# Reading a nanobody interface on aldoketomutase

The nanobody covers a mixed surface on aldoketomutase from Coriobacteriia, where helices and strands present nonpolar patches and neighbouring loops offer charged side chains and exposed backbone. Every structure and outcome described here comes from computational prediction, not from measurement.

Target sequence: MKARFVHRCTHVLDKEATIAFYEKALGFRVVREKGPEDGSWTNTFMVNDESPFELELTWNRGYTEPYENGGKDTHIAFRVDDYDVYHALHDEMGCIVRENPRMGLYFITDPDGQWIEILPEQ

Starting nanobody: QWQLVESGGGLVQAGGSLRLSCTASGFTSSPFYTAWYRQTAGNEREWVAFIIGKVGTAYAKSVKGRFTISRDNAKNTVYLQMNSLKPEDTAVYYCATRTYDSSDRVRQHWGQGTPVTVSS

Predicted starting complex, target first:
């Protein structure tokens, strides 16, 4: 029996803003989008070149209040090859929400408050 | 008590410029995200631009290249510089911030809006 881990979904208030954030912060691109013809919702799928694992962004028309995405109680994580370069990028963007220099990692946040852990390659 | 106050709206001819201001005060935690939205009568509110921190910015396709968002931390103010304005930019402009509350949940706070009219 085989099960393959393929995506993480998060709900987003501003689809275009979130796409732009992941493009700049982590080199993601959109690879497909689904939704009904009336545009009442969309699921946007993003990847970067390092993994087939997808971010799924769910947008619903008419939702204006923040989703309960778990805040700091959940996170996704990335290992990066140029840690100091990525840290400088994320510091310039102003998206770093937590530094942990003792452990050699930090967290960034996306527009909806989703926490993302950044670690160096081993 | 927190406040989020927009200003700088008005009437301007097509091709003109305006600068909107969004000034925050009385917040117990710092905003991690500030954005401008706009809304026309009978339509849903449209995201225009965001800023995370000082320079982490992005723009809606309809305004990219014409609008610039920036922050002055000394004044607790986020600006939207709107250049090359078109009649289609006519809307009420709102700023909104997102903060973490004491339970680390995301809260969104709205200004009251500042109207912009672009005449042809």
């Amino acid at each position: 029996m085989k099960a393959r881990f393929v995506h993480r979904c998060t709900h987003v208030l501003d689809k275009e803003a979130t796409i732009a954030f992941y493009e700049k912060a982590l080199g993601f691109r959109v690879v497909r989008e689904k939704g009904p013809e009336d545009g009442s919702w969309t699921n946007t799928f993003m990847v970067n070149d390092e993994s087939p694992f997808e971010l799924e962004l769910t947008w619903n028309r008419g939702y204006t209040e923040p989703y309960e995405n778990g805040g700091k109680d959940t996170h996704i994580a990335f290992r990066v090859d140029d840690y100091d370069v990525y840290h400088a990028l994320h510091d310039e963007m102003g998206c770093i929400v937590r530094e942990n220099p003792r452990m050699g990692l930090y967290f960034i946040t996306d527009p909806d408050g989703q926490w993302i852990e950044i670690l160096p390659e081993q | 008590q927190w406040q989020l106050v927009e200003s700088g709206g008005g009437l301007v001819q097509a091709g003109g410029s305006l600068r909107l201001s969004c000034t925050a005060s009385g917040f117990t935690s710092s905003p991690f995200y500030t954005a401008w939205y706009r809304q026309t009568a009978g339509n849903e509110r449209e995201w225009v631009a965001f800023i995370i921190g000082k320079v982490g910015t992005a723009y809606a396709k309809s305004v990219k290249g014409r609008f610039t968002i920036s922050r002055d931390n000394a004044k607790n103010t986020v600006y939207l510089q709107m250049n090359s304005l078109k009649p289609e930019d006519t809307a009420v402009y709102y700023c909104a911030t997102r903060t973490y509350d004491s339970s680390d949940r995301v809260r969104q706070h709205w200004g009251q809006g500042t109207p912009v009219t672009v005449s042809s």

Residues are numbered sequentially along each chain, not by an antibody scheme. At the start, CDR1 lies against the target's T109, P111 and G113, CDR2 meets the helices around target F21 and M93, and CDR3 extends from target D14 to P66 and K72. The framework also takes part, with binder Y37 and W47 both touching target D14.

Each candidate adds a mutation to the incumbent, the best design so far, and is ranked against it.

## 1. F32A

The predicted effect of F32A, in CDR1, is strongly negative. The phenylalanine ring rests against target T109 and G113, and with alanine the nanobody can no longer be placed with confidence. A methyl group probably cannot cover the surface that the ring does.

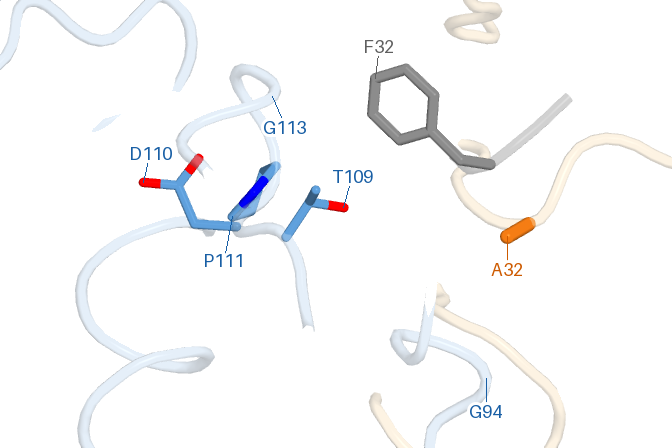
F32A near target T109, P111 and G113, with the old side chain gray, the new one orange and target residues blue. The close-ups each come from a single predicted structure, whose polar contacts are dashed; a bond that most other predictions lack is treated as absent in the text.

## 2. Q108Y

Q108Y, in CDR3, ranks far worse. Glutamine hydrogen-bonds to the backbone of target T64 and lies against P66, whereas the tyrosine candidate yields no reliable complex. A rigid ring may be unable to reproduce the fit of a slim, flexible amide.

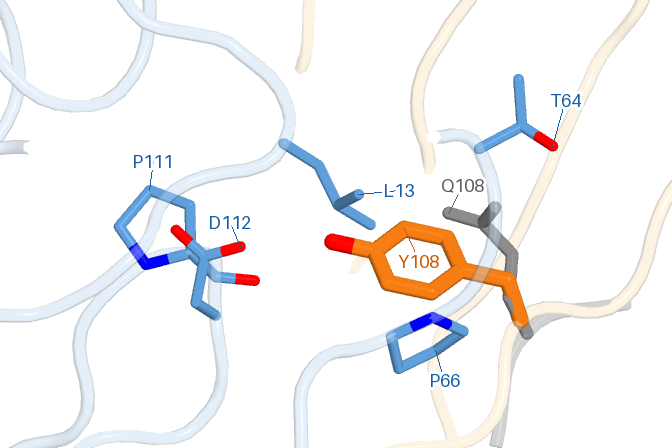
Q108Y laid onto the earlier design's pose, near target T64 and P66.

## 3. Y100F

Y100F, in CDR3, ranks better and becomes the incumbent. Tyrosine hydrogen-bonds to target T109, W115 and the G113 backbone. Phenylalanine gives up those bonds but sets its ring against T109 and G113. One reading is that the hydroxyl's bonds do not repay the cost of removing it from water.

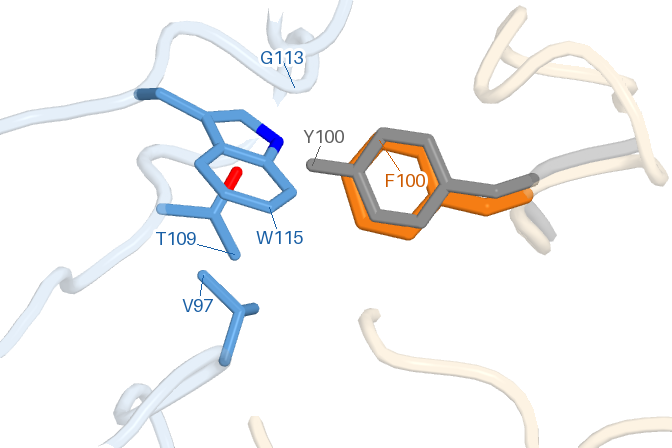
Y100F among target V97, T109, G113 and W115.

## 4. V106I

Lengthening a CDR3 side chain with V106I has a negative predicted effect. Isoleucine keeps valine's contact with target P66 and also reaches D112, while binder R98 loses touch with target L13. The extra carbon may nudge the loop out of position.

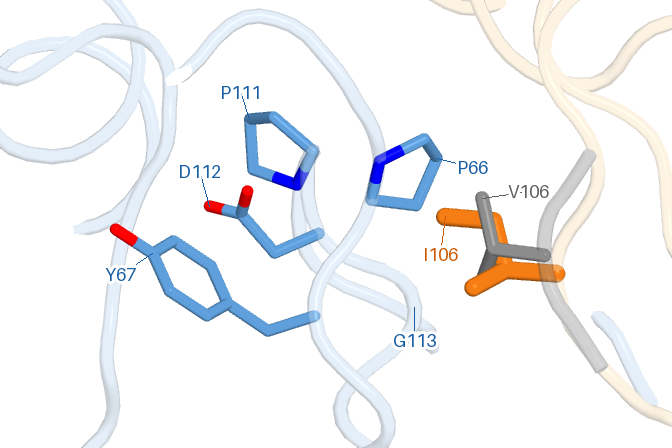
V106I beside target P66 and D112.

## 5. D104L

For D104L, also in CDR3, the predicted effect is positive, and the mutation joins Y100F in the incumbent. Aspartate forms a salt bridge with target K72; leucine lies against both K72 and W115. Elsewhere, binder Y33 loses a hydrogen bond to target D14, and binder R98 its salt bridge to target D112. Lysine has a long hydrocarbon stem, and covering it along with the tryptophan plausibly outweighs these losses.

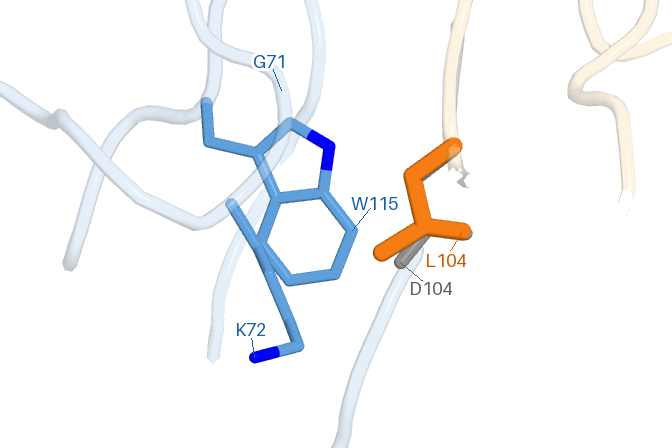
D104L beside target G71, K72 and W115.

## 6. F100S

With F100S in CDR3, the candidate ranks far worse. The ring that covers target T109 and G113 is gone, and the prediction settles on no trustworthy arrangement. Serine is presumably too small and polar to fill this site.

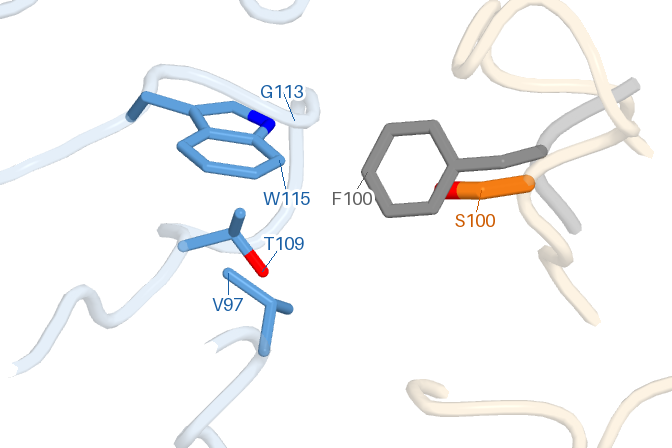
F100S with target V97, T109, G113 and W115.

## 7. R105N

The CDR3 mutation R105N has a strongly negative predicted effect. In the incumbent, arginine only grazes target E68, although the two form a salt bridge in the starting design. Asparagine makes no lasting contact. Lost charge attraction may contribute, but the contacts do not explain so large a drop.

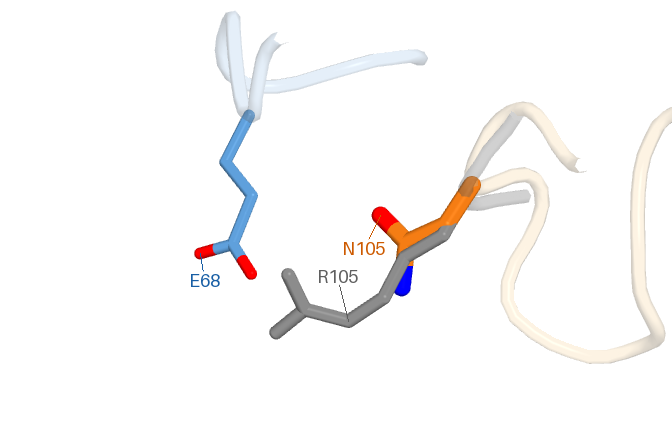
R105N near target E68.

## 8. L104T

L104T, in CDR3, ranks worse. Threonine touches target G71 and K72 and hydrogen-bonds to the K72 backbone, but lacks leucine's contact with target W115. Together with the aspartate comparison, this suggests that reaching the tryptophan matters more here than making a polar bond.

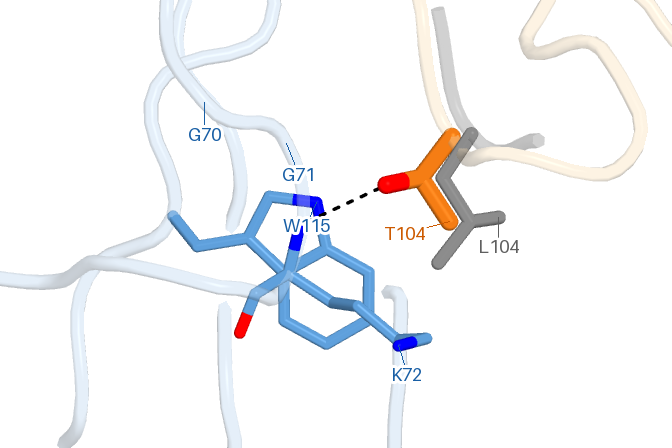
L104T with target G71, K72 and W115.

## 9. R98W

At the base of CDR3, R98W ranks far worse. Arginine pairs with the charge of target D14, hydrogen-bonds to the P111 backbone and leans on L13. With tryptophan, the placement of the nanobody becomes uncertain. A bulky, neutral indole cannot form the salt bridge and probably fits this space poorly.

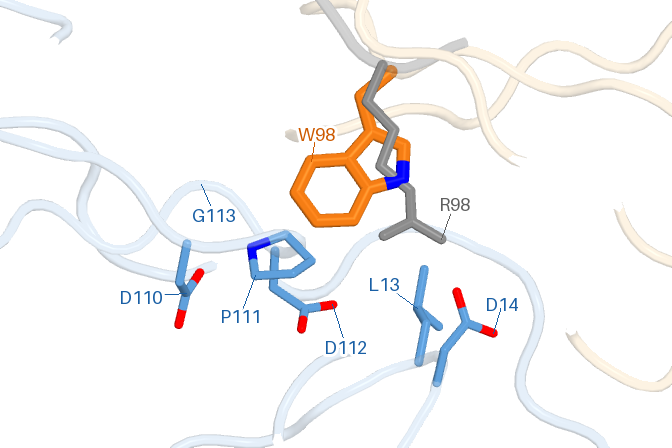
R98W laid onto the earlier design's pose, near target L13, D14, P111 and D112.

## 10. Y33N

The predicted effect of Y33N, in CDR1, is negative. Tyrosine's packing against target P111 gives way to a hydrogen bond with that residue's backbone. Other contacts shift: binder F50, for example, trades target F21 for P111, and binder I52 leaves target G94. The ring may help keep the surrounding interface seated.

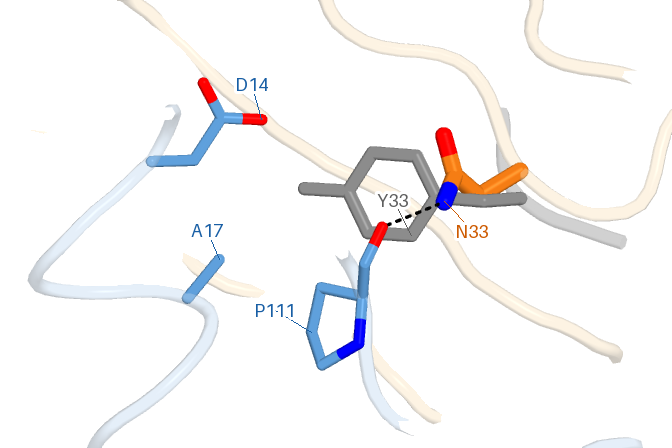
Y33N near target D14, A17 and P111.

## 11. G56F

G56F, in CDR2, ranks better and is carried forward with Y100F and D104L. Glycine scarcely reaches target E92 and M93, whereas phenylalanine settles against target F21, K24 and M93. Binder F50 and I52 give up their contacts with F21, while binder F32 gains target P111 and D112. The new ring appears to fill a nonpolar space between the helices.

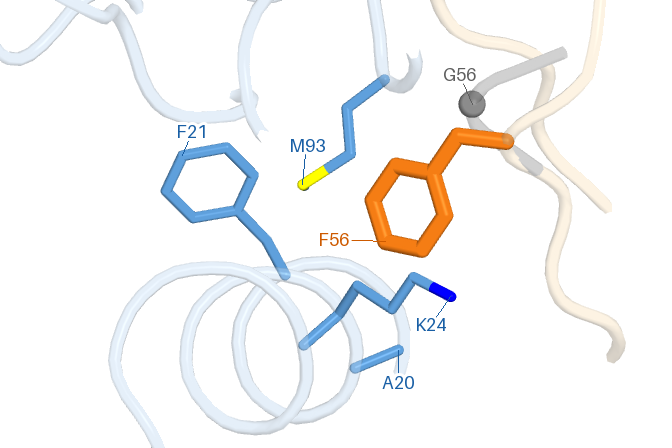
G56F among target A20, F21, K24 and M93.

## 12. F56N

Putting an amide at this CDR2 position, F56N, has a negative predicted effect. Asparagine touches target M93 and hydrogen-bonds to its backbone, but lacks the ring's contacts with F21 and K24. Backbone hydrogen bonds return from binder T57 to target K24 and from binder K61 to target E16, apparently without making up for the lost packing.

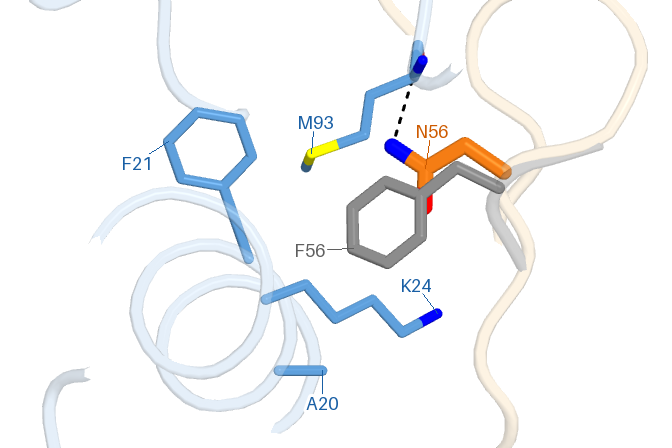
F56N beside target F21, K24 and M93.

## 13. F100W

F100W enlarges the CDR3 ring and ranks worse. In the incumbent, phenylalanine contacts target V97, T109, G113 and W115, and tryptophan meets the same residues. Nearby, however, binder F32 loses target P111 and D112, which suggests that the larger ring disturbs CDR1.

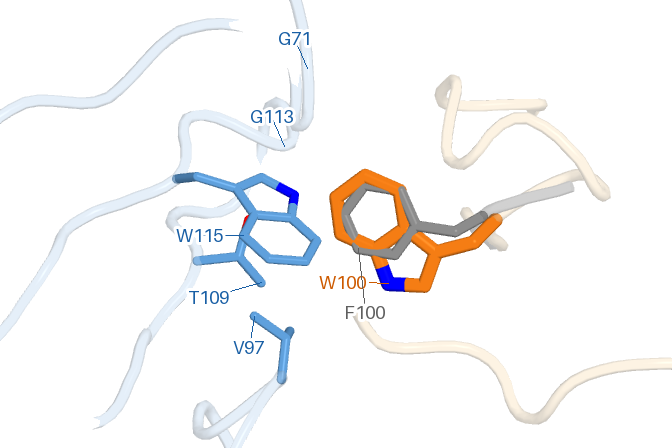
F100W among target V97, T109, G113 and W115.

## 14. F100R

For F100R, at the same CDR3 position, the predicted effect is negative. Arginine stays against target V97 and hydrogen-bonds to T109, but leaves G113 and W115. Binder F32 also loses target T109, D112 and G113. A flexible, charged chain seems a poor substitute for a compact nonpolar ring.

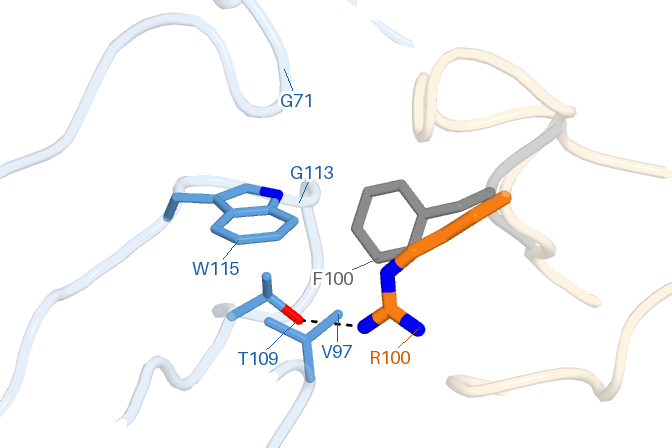
F100R near target V97, T109, G113 and W115.

## 15. F56V

In CDR2, F56V ranks far worse. Valine keeps target K24 and M93 and adds A20, but misses F21. Among other shifts, binder W47 loses target A17 and binder I52 loses target C95. Nonpolar character alone seems insufficient without the ring's reach, although the contacts do not explain why the drop is larger than with asparagine.

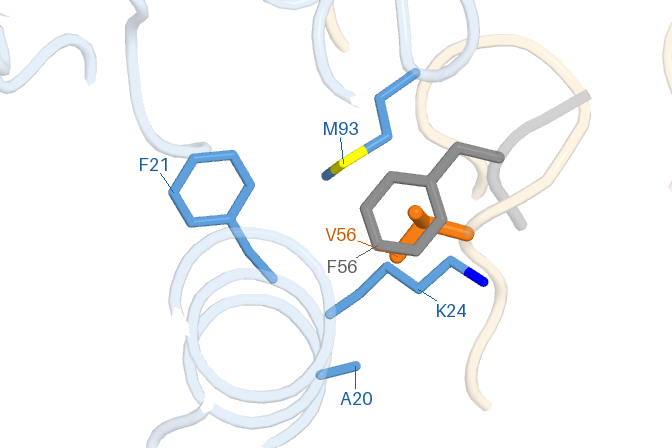
F56V with target A20, F21, K24 and M93.

## 16. V55Y

The predicted effect of V55Y, in CDR2, is neutral, so the incumbent stays. Valine rests against target E92, and tyrosine only brushes it. This position probably lies at the rim of the interface, where a larger side chain can turn toward solvent.

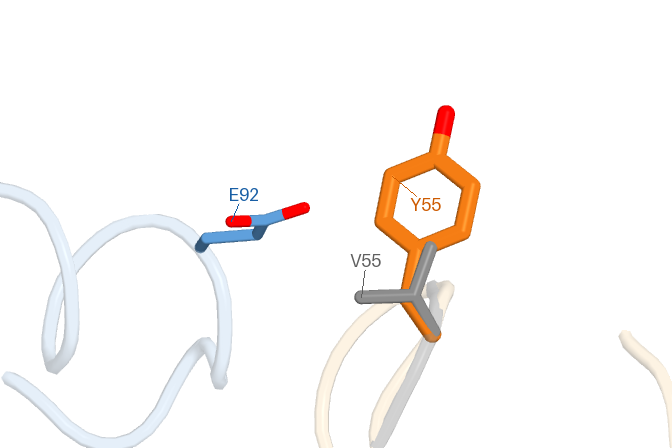
V55Y beside target E92.

## What this target wants from a binder

The best design carries G56F/Y100F/D104L. It ranks far better than the start, and its interface is predicted with confidence.

Final nanobody: QWQLVESGGGLVQAGGSLRLSCTASGFTSSPFYTAWYRQTAGNEREWVAFIIGKVFTAYAKSVKGRFTISRDNAKNTVYLQMNSLKPEDTAVYYCATRTFDSSLRVRQHWGQGTPVTVSS

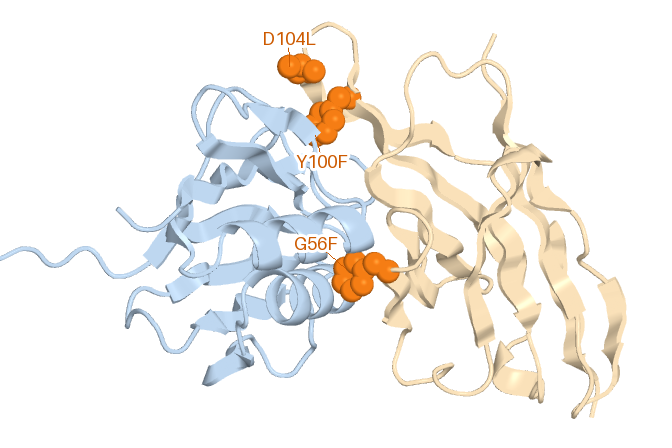
The final complex, with the target pale blue, the binder pale orange and the G56F/Y100F/D104L side chains as orange spheres.

The predictions favor well-fitted nonpolar side chains at three binder positions: phenylalanine at 56 against target F21, K24 and M93; phenylalanine at 100 against target V97, T109, G113 and W115; and leucine at 104 against target K72 and W115. Each outranks alternatives that make hydrogen bonds or a salt bridge.

They also favor keeping the binder's aromatic F32 and Y33 around target P111, and its compact V106 against target P66. Polar side chains are preferred where binder R98 meets target D14 and D112, and where binder Q108 meets the backbone of target T64. Binder R105, near target E68, is worth keeping too, though the reason is less clear. Position 55 accepts either valine or tyrosine.

For predicted binding, the changes to avoid are replacing the interface rings with small or polar side chains, adding bulk at 100, 106 or 108, and exchanging the arginines at 98 and 105 for the neutral residues tried here.